The target was a DUF3224 domain-containing protein from Nonomuraea.

Target sequence: MVTLTKTFSGDLTGTSLVTMLIATTPVTESRSYVALERIEGTLDGRPGSFVVQHDATSDDGEQTLRIRVVADSGTGELRGLRGEMDIVIGPDGGHSYTFDYTL

Starting nanobody, numbered sequentially along the chain: QVQLVESGGGLVQAGGSLRLSCAASGSIDDFYLMGWYRQAPGKQREVVATSFLGVLSAYADSVKGRFTISRDNDKNTVDLQMNNLKPEDTADYYCRAIEYDDGGTEYDYWGQGTQVTVSS

The predicted pose of the binder on its target:
């Protein structure tokens, strides 16, 4: 079990706590992680908190990722939040996120 | 203190291939992020490829389909296979690794770099 803190800037601002479980295998490129990430901050000017779940797999290098809002985890102005995130490389080499959501 | 040492750079003709390796003094499984960055003369350093936990890879648009980041646990390296090289790929290439300690403090490590020159 691994825990880390993330800071967000842009349309989603705030911080999160990520708790993850990682599985490795004798095949180097076959690995997986699952995570719960609690995000506290502001999304498009709406304050609140929510939880996303990560499901990431590499099957001998063939990678999949799904990051979904845990239904009804939203608080404050984020109650009813649903959506999915994706990870992209930003121009400065940092990871950025796209977030396709409904409220 | 983690040390990162790059190798595999050199001179290659356009269309050729090179494989860069980044050897780490600690286990590569301890890093949340490892990546390759490059800096051409007179330009800012830019991302080339990253590997998150060895599970997810991401690539700059300019190298997608030509470059592959991978792990070699036997050698304890994170490698960059560079195919179909172009003169625009000429740069110093740097390895980066990020780890967190038990208290959540981030440590960001960089290698000294390896030079890649692609001639026409």
């Amino acid at each position: 079990m691994v825990t880390l803190t993330k800071t967000f800037s842009g349309d989603l601002t705030g911080t999160s706590l990520v708790t993850m479980l990682i599985a490795t295998t004798p095949v180097t490129e076959s690995r997986s992680y699952v995570a719960l990430e609690r995000i506290e901050g502001t999304l498009d000017g709406r304050p609140g908190s929510f939880v996303v779940q990560h499901d990431a797999t590499s099957d001998d290098g063939e990678q999949t990722l799904r990051i979904r809002v845990v239904a009804d985890s939203g608080t404050g102005e984020l109650r009813g939040l649903r959506g999915e995130m994706d990870i992209v490389i930003g121009p400065d080499g940092g990871h950025s996120y796209t977030f396709d959501y409904t409220l | 203190q983690v040390q990162l040492v790059e190798s595999g750079g050199g001179l290659v003709q356009a269309g050729g291939s090179l494989r860069l390796s980044c050897a780490a003094s600690g286990s590569i499984d301890d890093f949340y992020l490892m990546g390759w960055y490059r800096q051409a003369p007179g330009k800012q350093r830019e991302v080339v490829a990253t590997s998150f936990l060895g599970v997810l890879s991401a690539y700059a648009d300019s190298v997608k389909g030509r470059f592959t980041i991978s792990r070699d646990n036997d050698k304890n390296t994170v490698d960059l296979q560079m195919n179909n090289l172009k003169p625009e790929d000429t740069a110093d290439y740097y390895c980066r690794a990020i780890e967190y300690d038990d208290g959540g403090t981030e440590y960001d490590y960089w290698g000294q770099g390896t030079q890649v020159t692609v001639s026409s």

All structures and binding effects described here were predicted by computation, and none was measured.

## Round 1: Leu53Ala and Gly54Trp

In the binder's CDR2, Leu53 lay against target Met20, Ile22 and Tyr33, while Gly54 only grazed target Arg31 and Ser58. The double mutation was predicted to be neutral, and the starting design remained the current lead. In a shifted pose, Ala53 kept only Tyr33, while Trp54 covered target Leu4, Met20 and Ile22. The large ring may have made up for the shortened neighbor.

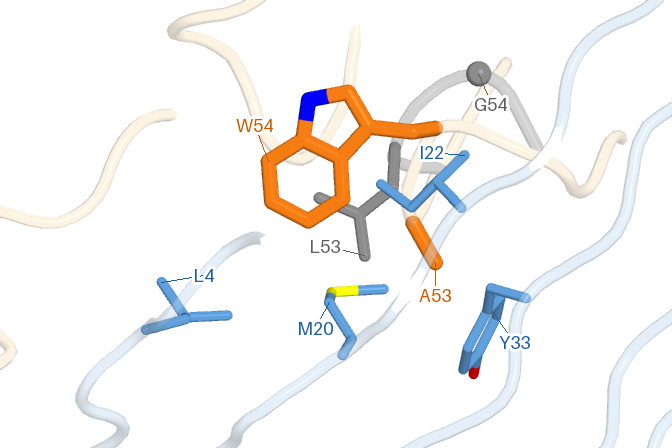
Gly54Trp and Leu53Ala near target Leu4, Met20, Ile22 and Tyr33, with the old binder laid onto the new pose (old side chains gray, new ones orange, target residues blue). The close-ups each come from a single predicted structure, whose polar contacts are dashed; the discussion ignores those that don't recur across predictions.

## Round 2: Val55Pro and Tyr100Ile

Binder Val55 in CDR2 rested on target Arg31, Ser32, Tyr33, Ala56 and Thr57, its backbone hydrogen-bonded to target Gln63. Tyr100 in CDR3 touched target Leu4. The variant ranked far worse and was dropped. No reliable pose emerged. Proline lacks an amide hydrogen and restricts the backbone, so it may have disrupted CDR2, although Ile100 could also have contributed.

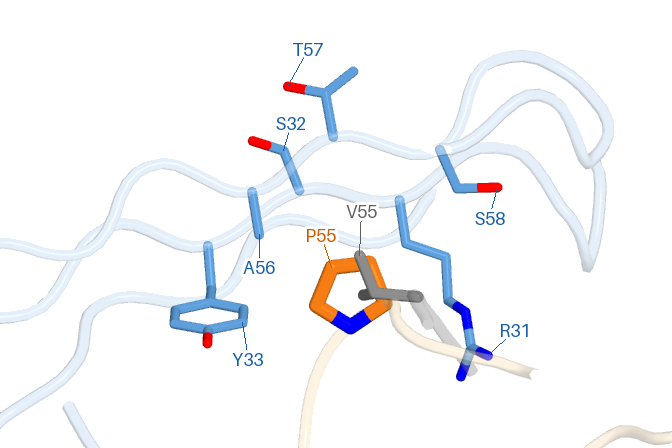
Val55Pro with target Arg31, Ser32, Tyr33, Ala56, Thr57 and Ser58.

## Round 3: Leu53Asn and Gly54Asp

Polar residues replaced binder Leu53, which covered target Met20, Ile22 and Tyr33, and the barely engaged Gly54. The modelled interaction got weaker, so the lead stood. Asn53 hydrogen-bonded to target Tyr33 and Asp54 paired with target Arg31, but the pose moved and binder Asp29 lost its own salt bridge to that arginine. Trading salt bridges probably did little to repay the lost cover on Ile22.

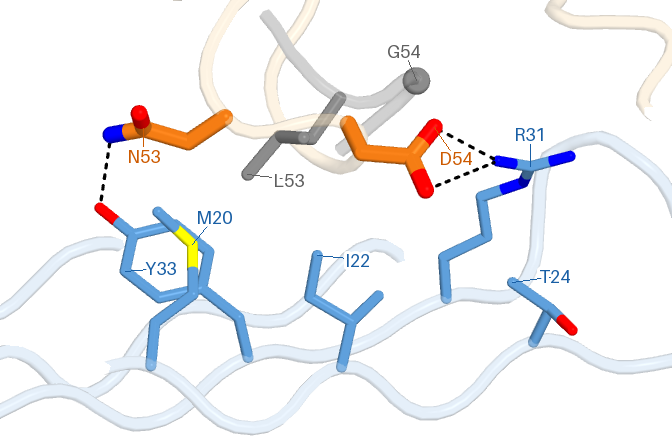
Leu53Asn and Gly54Asp near target Met20, Ile22, Arg31 and Tyr33.

## Round 4: Leu33Phe and Leu53Met

Binder Leu33 in CDR1 just brushed target His95, and Leu53 occupied the patch around target Met20. The pair was inferior by the score and was discarded. Both replacements preserved hydrophobic character, yet the complex could not be modelled with confidence, leaving no contacts to explain the result.

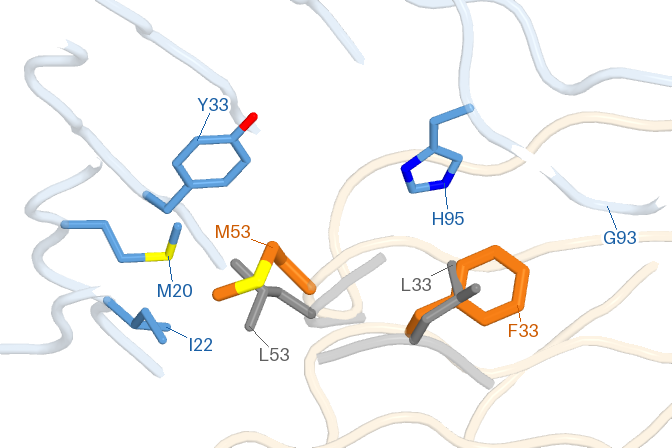
Leu53Met and Leu33Phe with target Met20, Ile22, Tyr33, Gly93 and His95.

## Round 5: Tyr32Trp and Leu33Lys

In CDR1, binder Tyr32 leaned on target Leu4, and Leu33 scarcely reached target His95. The variant ranked about level with the lead and was not kept. Trp32 spread over target Val2, Leu4 and Met20, while Lys33 lay along His95 and hydrogen-bonded to the backbone of target Gly93. Binder Thr50 lost its hydrogen bond to His95, perhaps offsetting these gains.

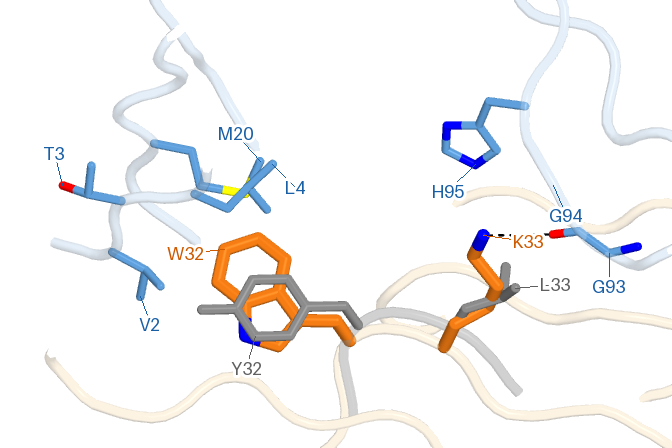
Tyr32Trp and Leu33Lys near target Val2, Leu4, Met20, Gly93 and His95.

## Round 6: Leu33Glu and Ala58Phe

Binder Leu33 made only glancing contact with target His95, and Ala58 in CDR2 touched target Ile89. This design was predicted to bind far better and became the current lead. Glu33 hydrogen-bonded to His95 in place of binder Thr50, and Phe58 covered target Ile87 and Ile89. Framework Val47 gained a backbone hydrogen bond with target Pro91, though binder Tyr37 and Val55 lost hydrogen bonds. An acceptor beside histidine and a ring over exposed isoleucines are both plausible gains, but their shares could not be separated.

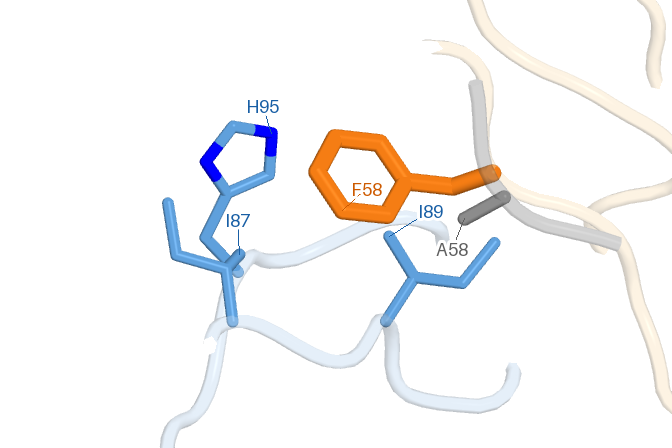
Ala58Phe with target Ile87, Ile89 and His95.

## Round 7: Glu33Gly and Gly54Val

Binder Glu33 held the hydrogen bond to target His95, whereas Gly54 hardly touched target Arg31. The mutations were predicted to be deleterious and were rejected. Val54 reached target Ile22 and Arg31, but Gly33 made no lasting contact, and the pose shifted, breaking the bond between binder Val47 and target Pro91. These lost anchors probably outweighed the added packing.

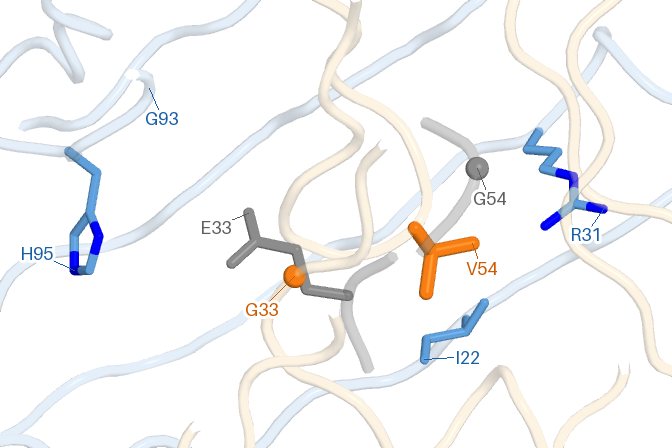
Gly54Val and Glu33Gly near target Ile22, Arg31, Gly93 and His95.

## Round 8: Ser57Thr and Tyr100Val

Binder Ser57 in CDR2 bonded through its backbone to target Gln63, and Tyr100 rested on target Leu4. The variant ranked better and took over as the current lead. Thr57 added a side-chain hydrogen bond to Gln63, and binder Val55 regained its backbone bond there. Val100 only skimmed target Thr3 and Leu4, while binder Tyr32 reached target Met20. A firmer hold on the glutamine is a likely explanation, though neither mutation was tried alone.

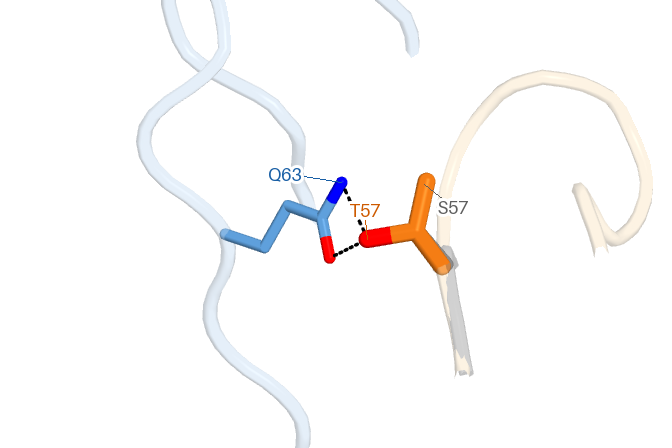
Ser57Thr beside target Gln63.

## Round 9: Phe52His and Leu53Arg

In CDR2, binder Phe52 contacted target Tyr33 and His95, and Leu53 contacted target Ile22 and Tyr33. The modelled interaction became much weaker, and the lead was retained. His52 hydrogen-bonded to His95 and Arg53 stayed on Ile22, but both left Tyr33. Placing a positive charge on this largely nonpolar surface, near target Arg31, may have added to the cost.

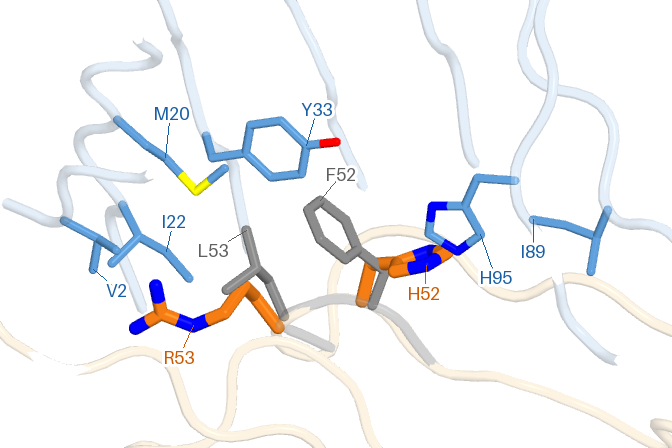
Leu53Arg and Phe52His near target Met20, Ile22, Tyr33, Ile89 and His95.

## Round 10: Val55Tyr and Phe58Leu

Binder Val55 nestled against target Arg31, Ser32, Tyr33, Ala56 and Thr57, while Phe58 lay over target Ile87 and Ile89. The result was far inferior by the score and was set aside. With no trustworthy pose, the cause was uncertain. Tyrosine may have been too bulky for the valine's site, and leucine may have covered the isoleucines less well.

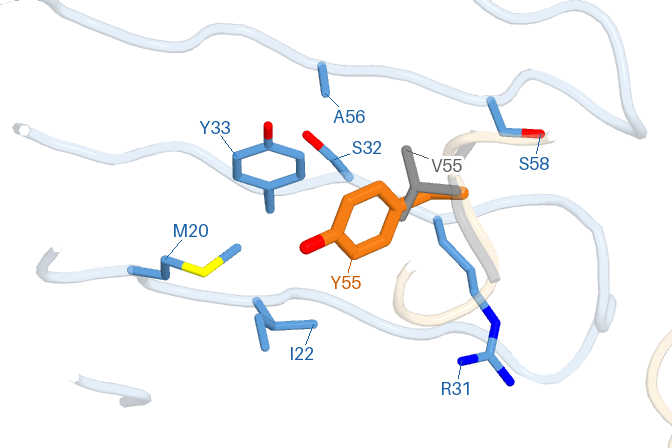
Val55Tyr with target Arg31, Ser32, Tyr33, Ala56 and Ser58.

## Round 11: Leu53Ile and Val100Gln

Binder Leu53 sat on target Ile22 and Tyr33, and Val100 lay at the fringe of target Thr3 and Leu4. The ranking hardly moved, and the lead was unchanged. Ile53 preserved the leucine's packing, as might be expected of an isomer. Gln100 touched Leu4 and hydrogen-bonded to target Thr5, but binder Val55 lost its bond to target Gln63, so gains and losses may have cancelled.

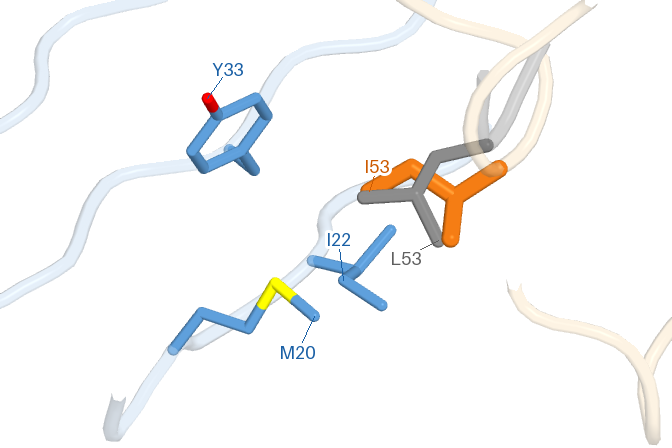
Leu53Ile with target Met20, Ile22 and Tyr33.

## Round 12: Asp29Asn and Leu53Tyr

Binder Asp29 in CDR1 formed a salt bridge with target Arg31, while Leu53 touched target Ile22 and Tyr33. Predicted binding was worse, and neither mutation was carried forward. Tyr53 kept those contacts and added target Met20, but Asn29 had no stable partner. Since asparagine resembles aspartate in shape, the missing charge was a plausible cause, although binder Phe52 also lost contact with Tyr33.

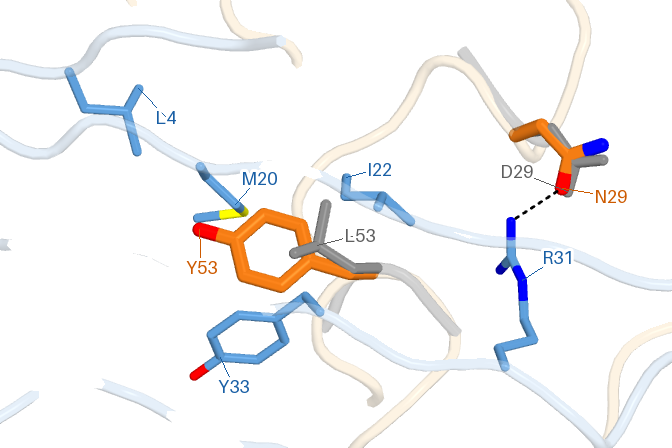
Leu53Tyr and Asp29Asn near target Met20, Ile22, Arg31 and Tyr33.

## Round 13: Phe52Tyr and Phe58Asn

Binder Phe52 lay against target Tyr33 and His95, and Phe58 against target Ile87 and Ile89. Replacing both was predicted to be strongly deleterious, so the lead stayed. Tyr52 left its former partners and merely grazed target Leu4, while Asn58 kept only Ile89. The added hydroxyl may have been hard to accommodate, and a small amide is poor cover for aliphatic side chains.

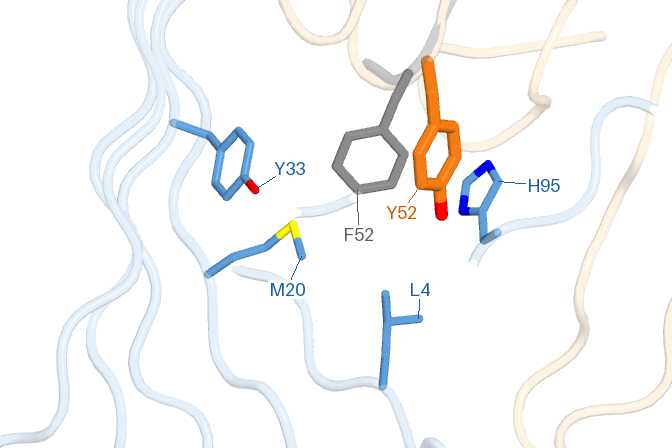
Phe52Tyr with target Leu4, Met20, Tyr33 and His95.

## Round 14: Tyr32Leu and Val100His

Binder Tyr32 touched target Leu4 and Met20, and Val100 made slight contact with target Thr3 and Leu4. The modelled interaction was essentially unchanged, and the variant was not adopted. Leu32 gave up Met20, but it and His100 both rested on Leu4. This edge of the interface appeared to accept varied side chains.

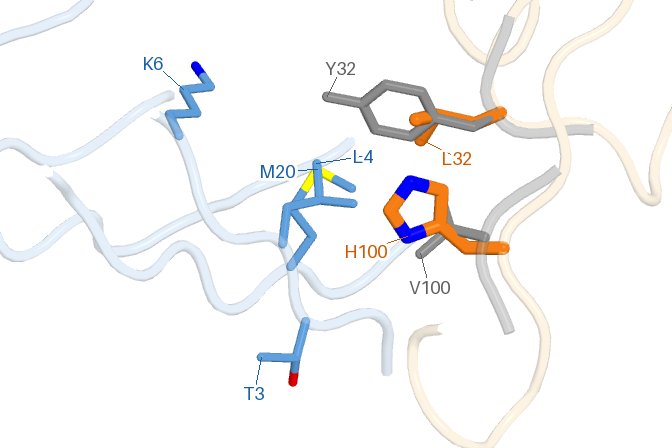
Tyr32Leu and Val100His near target Thr3, Leu4, Lys6 and Met20.

## Round 15: Asp29Tyr and Leu53Glu

Binder Asp29 paired with target Arg31, and Leu53 covered target Ile22 and Tyr33. The design ranked far below the lead and was abandoned. Tyr29 lay against the arginine without balancing its charge, and Glu53 sat on target Met20 and Ile22. The likely penalties were the lost salt bridge and a carboxylate shielded from water by nonpolar neighbors.

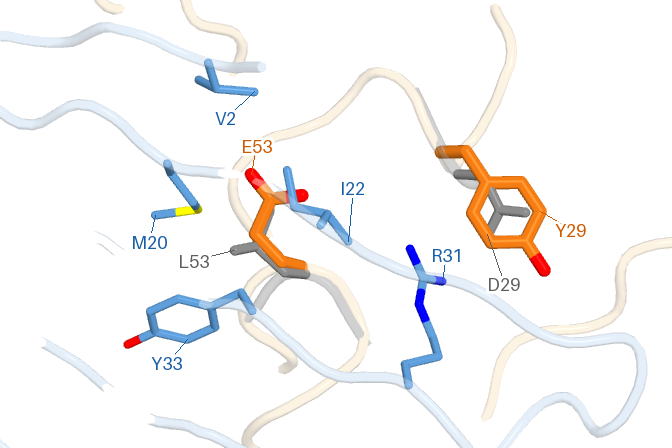
Leu53Glu and Asp29Tyr near target Met20, Ile22, Arg31 and Tyr33.

## Round 16: Tyr32Ile and Gly54Phe

Binder Tyr32 rested on target Leu4 and Met20, while Gly54 barely met target Arg31 and Ser58. The combination was superior by the score and became the current lead. Ile32 made only light contact, but Phe54 covered target Val2, Met20 and Ile22, with a backbone hydrogen bond to Arg31. Binder Phe52 moved onto target Ile87 and Ile89. The new ring probably filled hydrophobic space, perhaps helped by the smaller residue at 32. Tryptophan had reached much the same patch in round 1 without net gain, but alongside Leu53Ala.

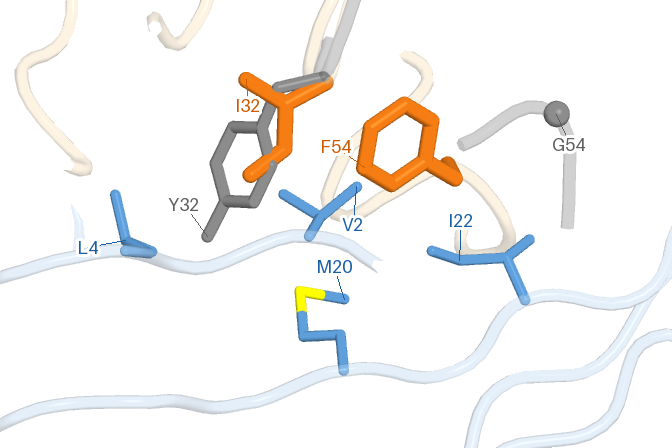
Gly54Phe and Tyr32Ile near target Val2, Leu4, Met20 and Ile22, with the old binder laid onto the new pose.

## Round 17: Ile32Phe and Leu53Phe

Binder Ile32 lightly touched target Leu4 and Met20, and Leu53 sat against target Met20 and Tyr33. The variant was predicted to bind worse and was not retained. Phe32 lay on Leu4, and Phe53 contacted target Tyr33, Ile87 and His95. In CDR3, however, Gly104 lost its backbone bonds to target Thr5, and Glu106 left Leu4. The extra rings may have crowded the interface and displaced that loop.

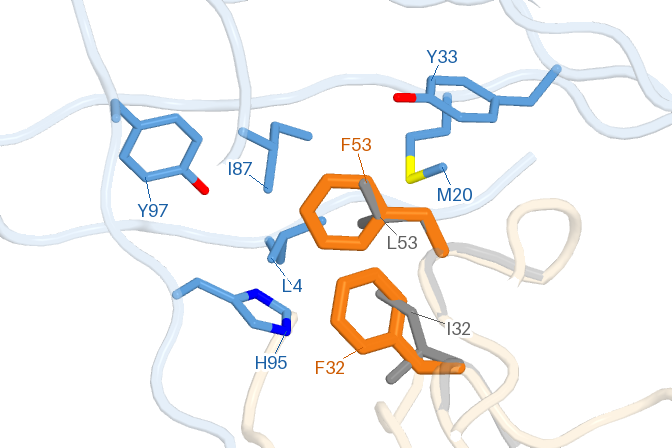
Leu53Phe and Ile32Phe near target Leu4, Met20, Tyr33, Ile87 and His95.

## Round 18: Asp29Ser and Phe58His

Binder Asp29 supplied the salt bridge to target Arg31, and Phe58 covered target Ile89. The modelled interaction weakened sharply, and the lead held. Ser29 found no consistent partner. His58 still touched Ile89, but binder Phe52 lost that residue and Phe54 lost target Met20. Both the missing charge and the more polar ring probably contributed.

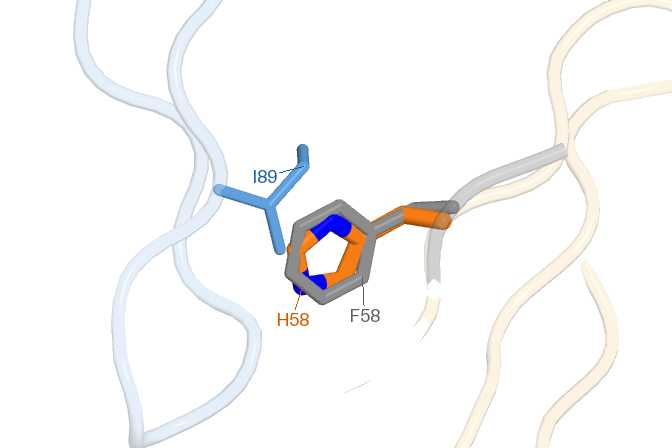
Phe58His beside target Ile89.

## What the target wants from a binder

The best design came from round 16 and ranked far better than the start, with a confidently predicted interface. It carried Tyr32Ile, Leu33Glu, Gly54Phe, Ser57Thr, Ala58Phe and Tyr100Val.

Final sequence: QVQLVESGGGLVQAGGSLRLSCAASGSIDDFIEMGWYRQAPGKQREVVATSFLFVLTFYADSVKGRFTISRDNDKNTVDLQMNNLKPEDTADYYCRAIEVDDGGTEYDYWGQGTQVTVSS

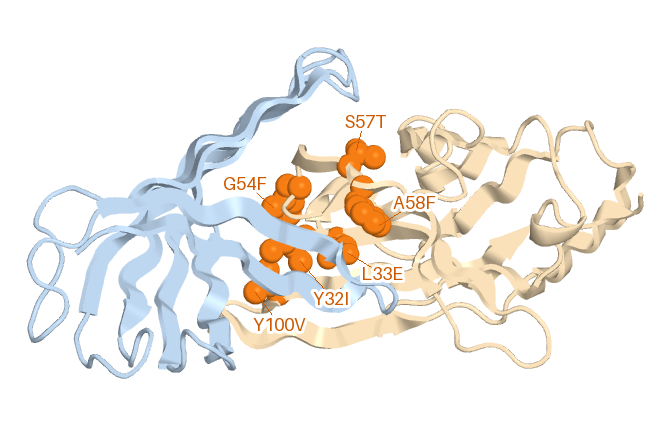
The final complex, with the target pale blue, the binder pale orange and the side chains that differ from the start as orange spheres.

Because mutations came in pairs, the preferences at single positions are inferences. The predictions favor a hydrophobic CDR2 spread across the target's strands: Phe52 and Phe58 around target Ile87 and Ile89, leucine or isoleucine at 53 by target Tyr33, Phe54 over target Val2, Met20 and Ile22, and a compact Val55. Binder Leu56, never varied, covered target Ala56 and Leu65.

Around this core, the predictions favor matched polar partners: binder Asp29 for target Arg31, Glu33 for target His95 and Thr57 for target Gln63. Backbone bonds from binder Val47 to target Pro91 and from Gly104 to target Thr5 secured the edges, while binder positions 32 and 100 were comparatively tolerant.

The predictions argue against removing the charge at binder position 29, placing polar or charged residues at 52 to 54 or at 58, putting proline or a large ring at 55, and adding aromatic bulk at 53.